# Fitting a nanobody to the helical face of a PIN domain

The surface covered by this nanobody was mostly helical, a stretch of hydrophobic side chains mixed with polar and charged ones. It belonged to a PIN domain-containing protein from Balneolaceae.

The target sequence: MTFLDTNICLDLLAKRSPWHEDAEQLVAFHIKKSMKLGVSTISIPILTFLLKRYHKEIDTKNVLCNLIKFIGLLDVNRKMTEAAINSTWKDIEDCMQYECARYHNALMIITRNKQDFNQSEIPVMTSAEWVKEFCN

The starting nanobody: QVQLQESGGGLVQAGGSLRLSCAASGTTIDRYNLGWYRQAPGKERELVAGISVFGVPEYADSVKSRFTISRDNAKNTVYLQMNSLKPEDTAVYYCAAERLADLGIMYWGQGTQVTVSS

Folding the sequences together gives this model.
């Protein structure tokens, strides 16, 4: 399972250039090869806020409903949340995503900013790096 | 294989409106990026509006705020609402589909003529 940081989902839904193309190719390859994608439940309220604030033309509920048809929605529980709060990570949200990815046995984390995940024991790539490595 | 049939083209006065429809058959459209392209005489075919598998629209700058793309997966149909039409919108309009698993492979309808008179 390949875990997506919230910013990758935003690249897909807000069509943010130049990152949108690589994010779409990454998703397309996973679908074609029947490889699993995952996103945390905490990403949904963040995407909702950003889409409603900065992309008012988008039907937020509809696009989120469609997103989770292609990308598995992964639970974040109390134990993961407590682990993030007690961690050395500066960003609690990023640590909650990492704990979610780890609990659900992610093999890879995809993010726009690898520095946000510099304490990850799971391999971390950008969409561009992943496409170059695995889509040839 | 997806097959596409456009309808709703015609002659309209400048400032008027048209609604284009594209009915898909052969497969369901839920895994397709969909779009409308146009080609005026002597010009290259250009993207007018697209709508992703997620339902996220995009528009050419020349049609922003005037045109609205939508999709209805239950009806296997994509629409283009065209408002405040201008003579420069005169073209053949093509429905297009791209399967998400096969990016870069485009399926096209036969096109429908839109003519905007001054």
């Amino acid at each position: 399972m390949t875990f997506l940081d919230t910013n990758i989902c935003l690249d897909l839904l807000a069509k943010r250039s130049p990152w949108h193309e690589d994010a779409e190719q990454l998703v397309a390859f996973h679908i074609k090869k029947s490889m699993k994608l995952g996103v945390s439940t905490i990403s949904i309220p963040i995407l909702t806020f950003l889409l409603k604030r900065y992309h008012k033309e988008i039907d937020t509920k509809n696009v989120l409903c469609n997103l989770i048809k292609f990308i598995g929605l992964l639970d974040v529980n109390r134990k993961m949340t407590e682990a993030a709060i007690n961690s050395t990570w500066k960003d609690i949200e990023d640590c909650m995503q990492y704990e979610c990815a780890r609990y659900h046995n992610a093999l890879m984390i995809i993010t726009r900013n690898k520095q946000d995940f510099n304490q990850s024991e799971i391999p971390v790539m950008t969409s561009a790096e992943w496409v170059k490595e695995f889509c040839n | 294989q997806v097959q596409l049939q456009e309808s709703g083209g015609g002659l309209v006065q400048a400032g008027g409106s048209l609604r284009l429809s594209c009915a898909a058959s052969g497969t369901t459209i839920d895994r397709y990026n969909l779009g409308w392209y146009r080609q005026a005489p002597g010009k290259e075919r250009e993207l007018v509006a697209g709508i992703s598998v997620f339902g996220v629209p995009e528009y050419a700058d020349s049609v922003k705020s005037r045109f609205t793309i939508s999709r209805d997966n239950a009806k296997n149909t994509v629409y283009l609402q065209m408002n405040s039409l201008k003579p420069e919108d005169t073209a053949v309009y093509y429905c297009a589909a791209e399967r998400l698993a096969d990016l870069g492979i485009m399926y096209w309808g036969q096109g429908t003529q839109v003519t905007v008179s001054s």

Every structure described here, and every gain, loss or tie, was computed rather than measured. Numbering runs sequentially along each chain, without an antibody scheme, and all mutations were in the nanobody.

## Gly55→Tyr

Predicted affinity increased with Gly55→Tyr in CDR2, and this candidate became the current lead. Glycine had only grazed the target's Asn62, Val63 and Asn66, whereas tyrosine rested against Asn66. That added surface apparently outweighed two losses: binder Arg31 left target Phe70, and binder Phe54 gave up its backbone hydrogen bond to Asn66.

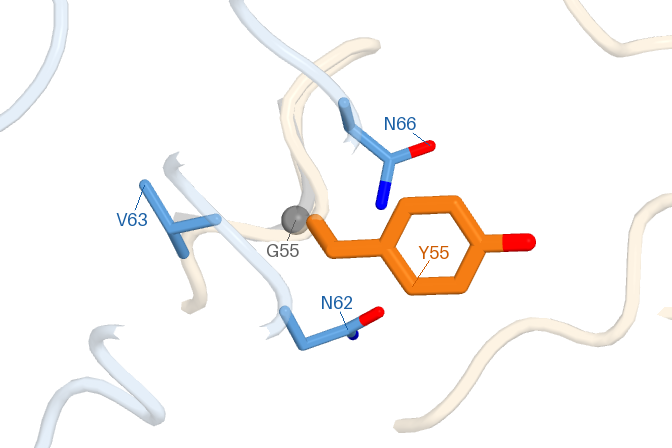
Gly55→Tyr near target Asn62, Val63 and Asn66, with the old residue gray, the new one orange and the target's residues blue. Only one of the repeated predictions is pictured each time, with dashes for its possible hydrogen bonds; a bond that most other predictions lack is treated as absent in the text.

## Leu100→Trp

Leu100→Trp in CDR3 ranked lower and was dropped. Leucine had lain against target Glu24, Ala28 and Ile31. Tryptophan left Ala28, reached Val27 and Phe70, and hydrogen-bonded to Glu24. These contacts did not explain the decrease, though the large ring may have fitted awkwardly.

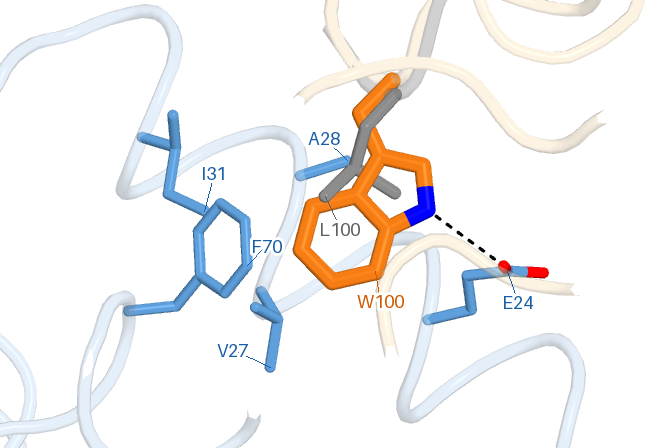
Leu100→Trp among target Glu24, Val27, Ala28, Ile31 and Phe70.

## Val56→Met

Val56→Met in CDR2 was predicted to be helpful and was carried forward. Methionine kept valine's contacts with target Leu13 and Val63 and extended to His55 and Ile58, while binder Arg31 returned to target Phe70. A long, flexible side chain probably filled space that valine could not reach.

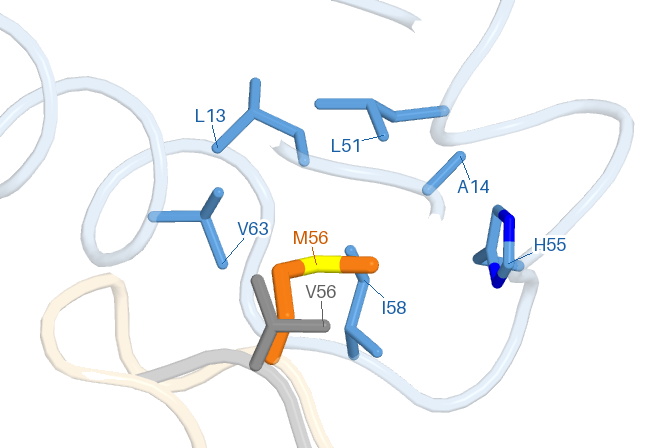
Val56→Met with target Leu13, His55, Ile58 and Val63.

## Arg31→Tyr/Asn33→Asp/Phe54→Trp/Pro57→Glu

The candidate Arg31→Tyr/Asn33→Asp/Phe54→Trp/Pro57→Glu, spanning CDR1 and CDR2, ranked far below the current lead. Beforehand, Arg31 had met target Phe70, Asn33 had hydrogen-bonded to target Glu24, Phe54 had sat among target Leu12, Leu13, Leu67 and Phe70, and Pro57 had touched target Ile58. Afterwards, the nanobody could not be placed reliably. Repulsion between Asp33 and Glu24, or crowding by tryptophan, was plausible, but no single mutation could be blamed.

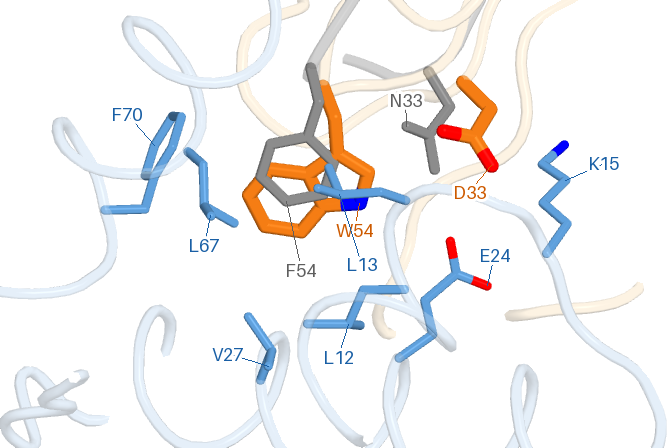
Phe54→Trp and Asn33→Asp with target Leu12, Leu13, Glu24, Leu67 and Phe70.

## Glu58→Asp

Glu58→Asp in CDR2 was predicted to be harmless but brought no gain, so glutamate stayed. The shorter acid preserved both the packing and the salt bridge with target Lys15.

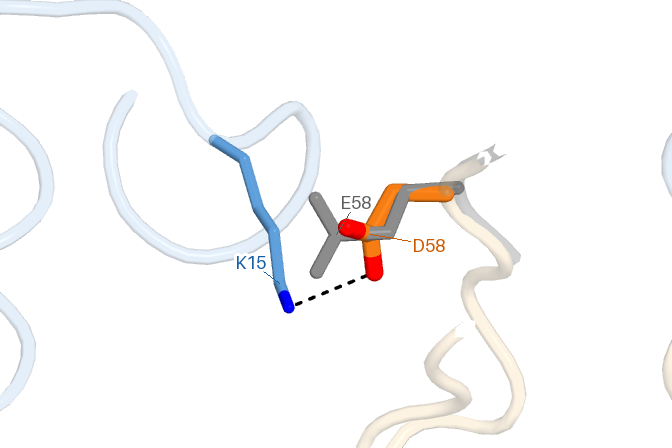
Glu58→Asp beside target Lys15.

## Ile105→Thr

Ile105→Thr in CDR3 left predicted affinity about level and was not kept. Neither residue engaged the target consistently. The salt bridge from binder Asp102 to target Lys32 disappeared, at no evident cost.

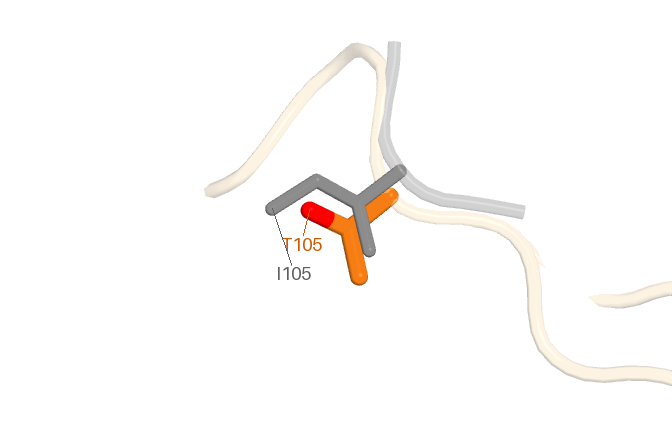
Ile105→Thr, with no target residue near enough to be shown.

## Thr28→Ser/Tyr55→Gly/Met56→Val/Glu58→Asp

With Thr28→Ser/Tyr55→Gly/Met56→Val/Glu58→Asp, predicted affinity decreased sharply, and the current lead stood. Position 28 in CDR1 made no lasting contact either way. Gly55 merely brushed target Asn66, Val56 lost target His55 while picking up Lys15, and Asp58 scarcely reached that lysine. Binder Pro57 also left target Ile58, although Phe54 regained its hold on target Asn66. Undoing both earlier gains was the likeliest cause, but the mutations were not separated here.

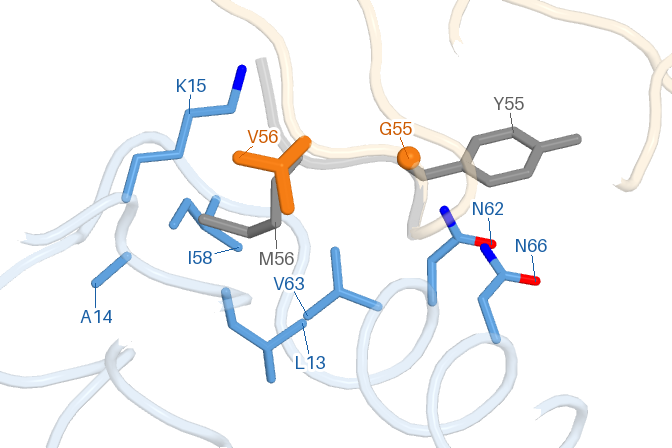
Met56→Val and Tyr55→Gly with target Leu13, Lys15, Ile58, Val63 and Asn66.

## Leu100→His

Leu100→His was expected to hurt badly and was set aside. In the current lead, this CDR3 leucine touched target Glu24, Ile31 and Phe70; with histidine, no dependable arrangement of the complex emerged. A polar ring probably suited this largely oily patch poorly.

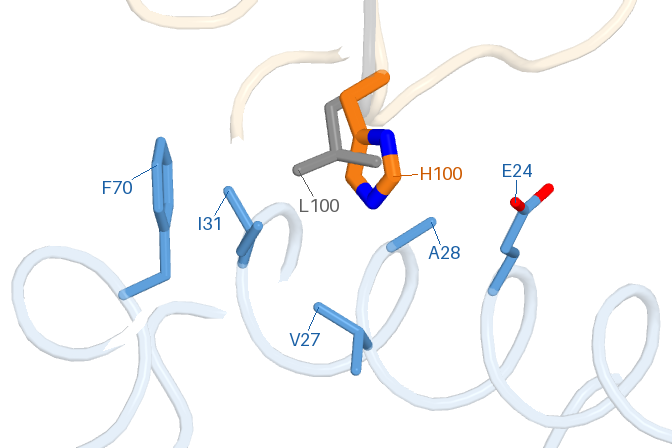
Leu100→His near target Glu24, Ile31 and Phe70.

## Asp30→Glu/Arg31→Trp/Phe54→Tyr/Leu100→Ile

Asp30→Glu/Arg31→Trp/Phe54→Tyr/Leu100→Ile ranked higher, and all four mutations entered the current lead. In CDR1, Glu30 skimmed target Phe70 as aspartate had, while Trp31 kept arginine's contact with Phe70 and added target Ile31. Tyr54 retained target Leu13, Leu67 and Phe70 but lost Leu12. Ile100 held only target Ile31, giving up Glu24 and Phe70.

Elsewhere, binder Ala101 gained target Ile31, and binder Asn33 lost its hydrogen bond to target Glu24. Better hydrophobic cover around Ile31 may have helped, but the credit belonged to the group.

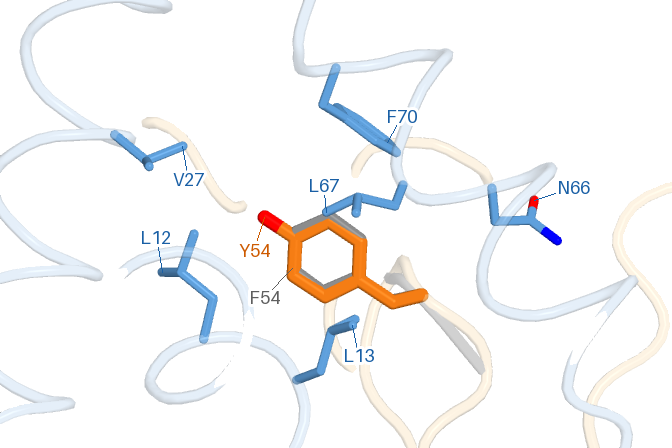
Phe54→Tyr among target Leu12, Leu13, Leu67 and Phe70.

## Glu98→Arg

Glu98→Arg in CDR3 roughly tied with the current lead and was not adopted. Neither side chain had a stable partner on the target, which probably explained why reversing the charge mattered so little.

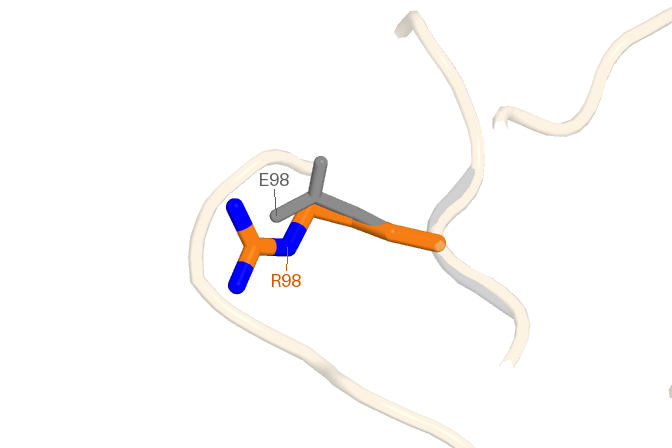
Glu98→Arg, with no target residue close enough to appear.

## Glu58→Arg

The predicted effect of Glu58→Arg was neutral, and glutamate remained. Arginine gave up the packing and salt bridge with target Lys15 and found no steady replacement. That CDR2 charge pair therefore seemed to contribute little, as is common when water competes for the charges.

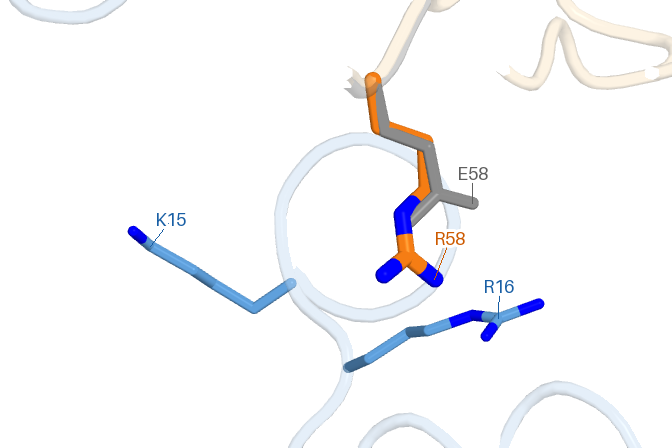
Glu58→Arg near target Lys15 and Arg16.

## Met56→Ile

Met56→Ile decreased predicted affinity, so methionine was retained. It had been touching target Leu13, Leu51, His55, Ile58 and Val63. Isoleucine lost both leucines, and binder Glu58 stopped packing against target Lys15. Like valine, this branched residue seemed to lack the necessary reach.

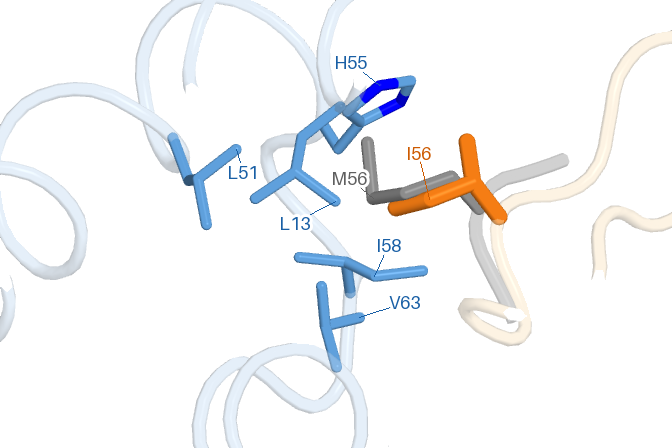
Met56→Ile with target Leu13, Leu51, His55, Ile58 and Val63.

## Trp31→Leu/Tyr54→Trp/Met56→Phe/Ala101→Met

Trp31→Leu/Tyr54→Trp/Met56→Phe/Ala101→Met was predicted to be very harmful and was discarded. Leu31 kept target Phe70 but lost Ile31. Trp54 added target Leu12, Val27 and Asn66, Phe56 traded target Leu51 for Ala14, and Met101 kept alanine's partners.

Binder Asn33 recovered its hydrogen bond and Tyr55 reached target Asn62, but Val53 and Ile100 came away from target Phe70 and Ile31, respectively. The bulkier residues may together have displaced their neighbours, so that new contacts came at the expense of overall fit.

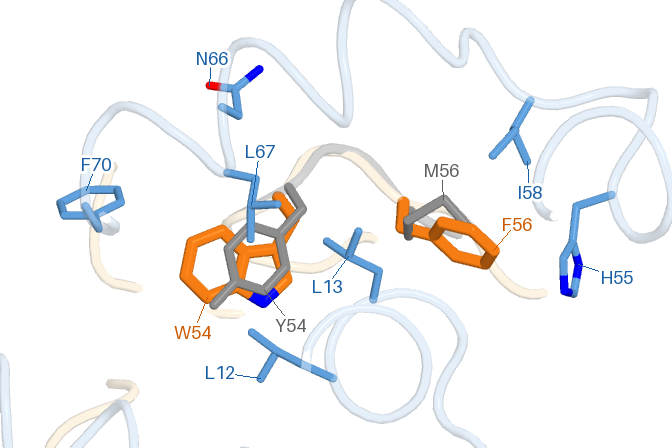
Tyr54→Trp and Met56→Phe with target Leu13, His55, Ile58, Leu67 and Phe70.

## Val53→Glu

Val53→Glu in CDR2 ranked far lower and went no further. Valine had leaned on target Phe70, and the glutamate candidate gave no trustworthy model of the complex. Burying a negative charge against a nonpolar ring was probably costly.

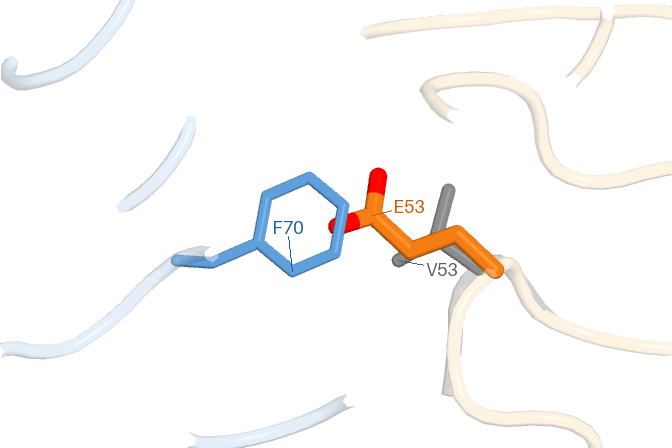
Val53→Glu beside target Phe70, with the candidate laid onto the earlier design's pose.

## Asp102→Asn

Predicted affinity fell steeply with Asp102→Asn in CDR3, so aspartate stayed. The similarly shaped but uncharged amide lost the salt bridge to target Lys32, and binder Ala101 slipped off target Ile31. This suggested that the charge mattered. However, the bridge had vanished without penalty under Ile105→Thr, so its loss alone was an incomplete explanation.

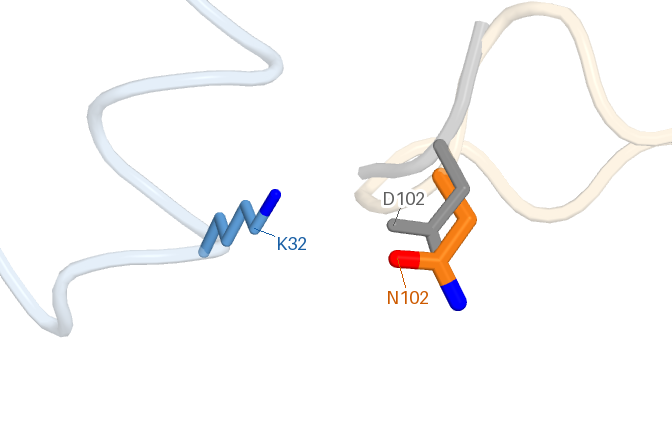
Asp102→Asn beside target Lys32.

## Leu103→Ile

Leu103→Ile in CDR3 made little difference to the ranking and was not carried forward. Both isomers covered target Glu24, Gln25 and Ala28, and a new contact between binder Ile100 and target Phe70 brought no clear benefit.

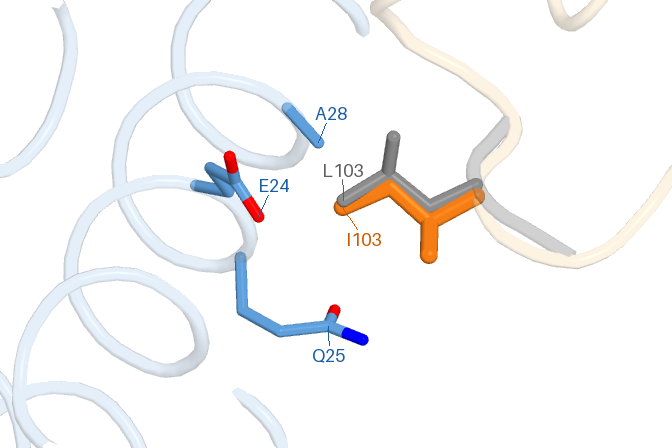
Leu103→Ile with target Glu24, Gln25 and Ala28.

## Tyr54→Ser

Tyr54→Ser in CDR2 was expected to hurt severely, and tyrosine was kept. Its ring had spanned target Leu13, Leu67 and Phe70, whereas with serine the nanobody's placement became uncertain. A small polar residue presumably left that hydrophobic patch unfilled.

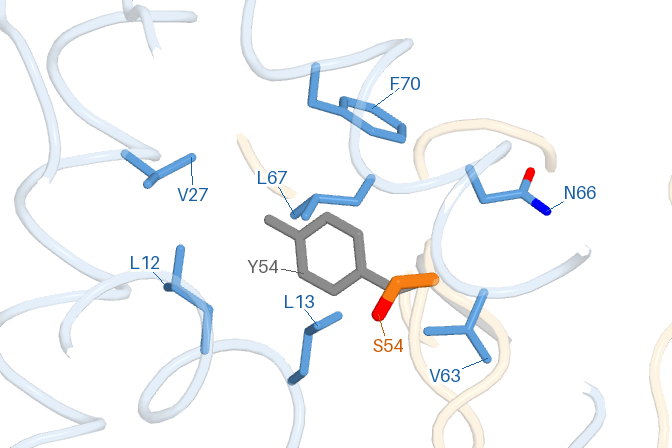
Tyr54→Ser among target Leu13, Leu67 and Phe70.

## The final design and what the target favored

The best design combined Asp30→Glu/Arg31→Trp/Phe54→Tyr/Gly55→Tyr/Val56→Met/Leu100→Ile. It ranked far above the start, and its interface was predicted with confidence.

Its sequence: QVQLQESGGGLVQAGGSLRLSCAASGTTIEWYNLGWYRQAPGKERELVAGISVYYMPEYADSVKSRFTISRDNAKNTVYLQMNSLKPEDTAVYYCAAERIADLGIMYWGQGTQVTVSS

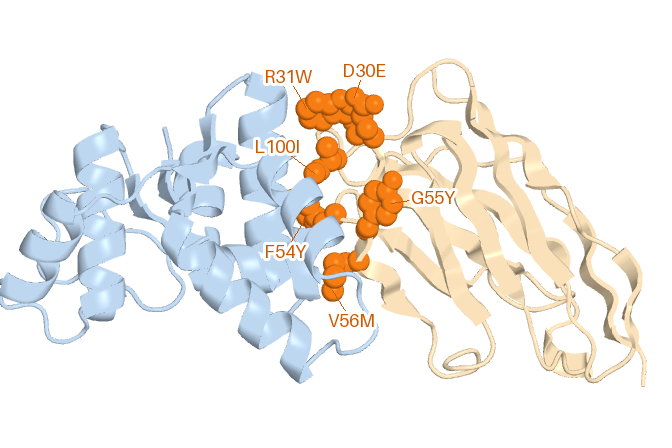
The final complex, with the target pale blue, the nanobody pale orange and side chains that differ from the start as orange spheres.

The predictions favored a closely fitted hydrophobic interface. In CDR2, that meant a nonpolar Val53 against target Phe70, a phenylalanine-sized or tyrosine-sized ring at 54, Tyr55 against target Asn66, and a long, flexible Met56 reaching toward target Leu13 and Leu51. Trp31 and Ile100 covered target Ile31, although they were favored only as part of a group. In CDR3, the predictions preferred an aliphatic residue at 100 and aspartate at 102, facing target Lys32, and accepted leucine or isoleucine at 103. Binder positions 58, 98 and 105 tolerated the single mutations tried.

They disfavored an acid at 53, a small polar residue at 54, short branched residues at 56, rings at 100 and a neutral amide at 102. Both combinations containing Trp54 also ranked far lower, though that mutation was never examined alone.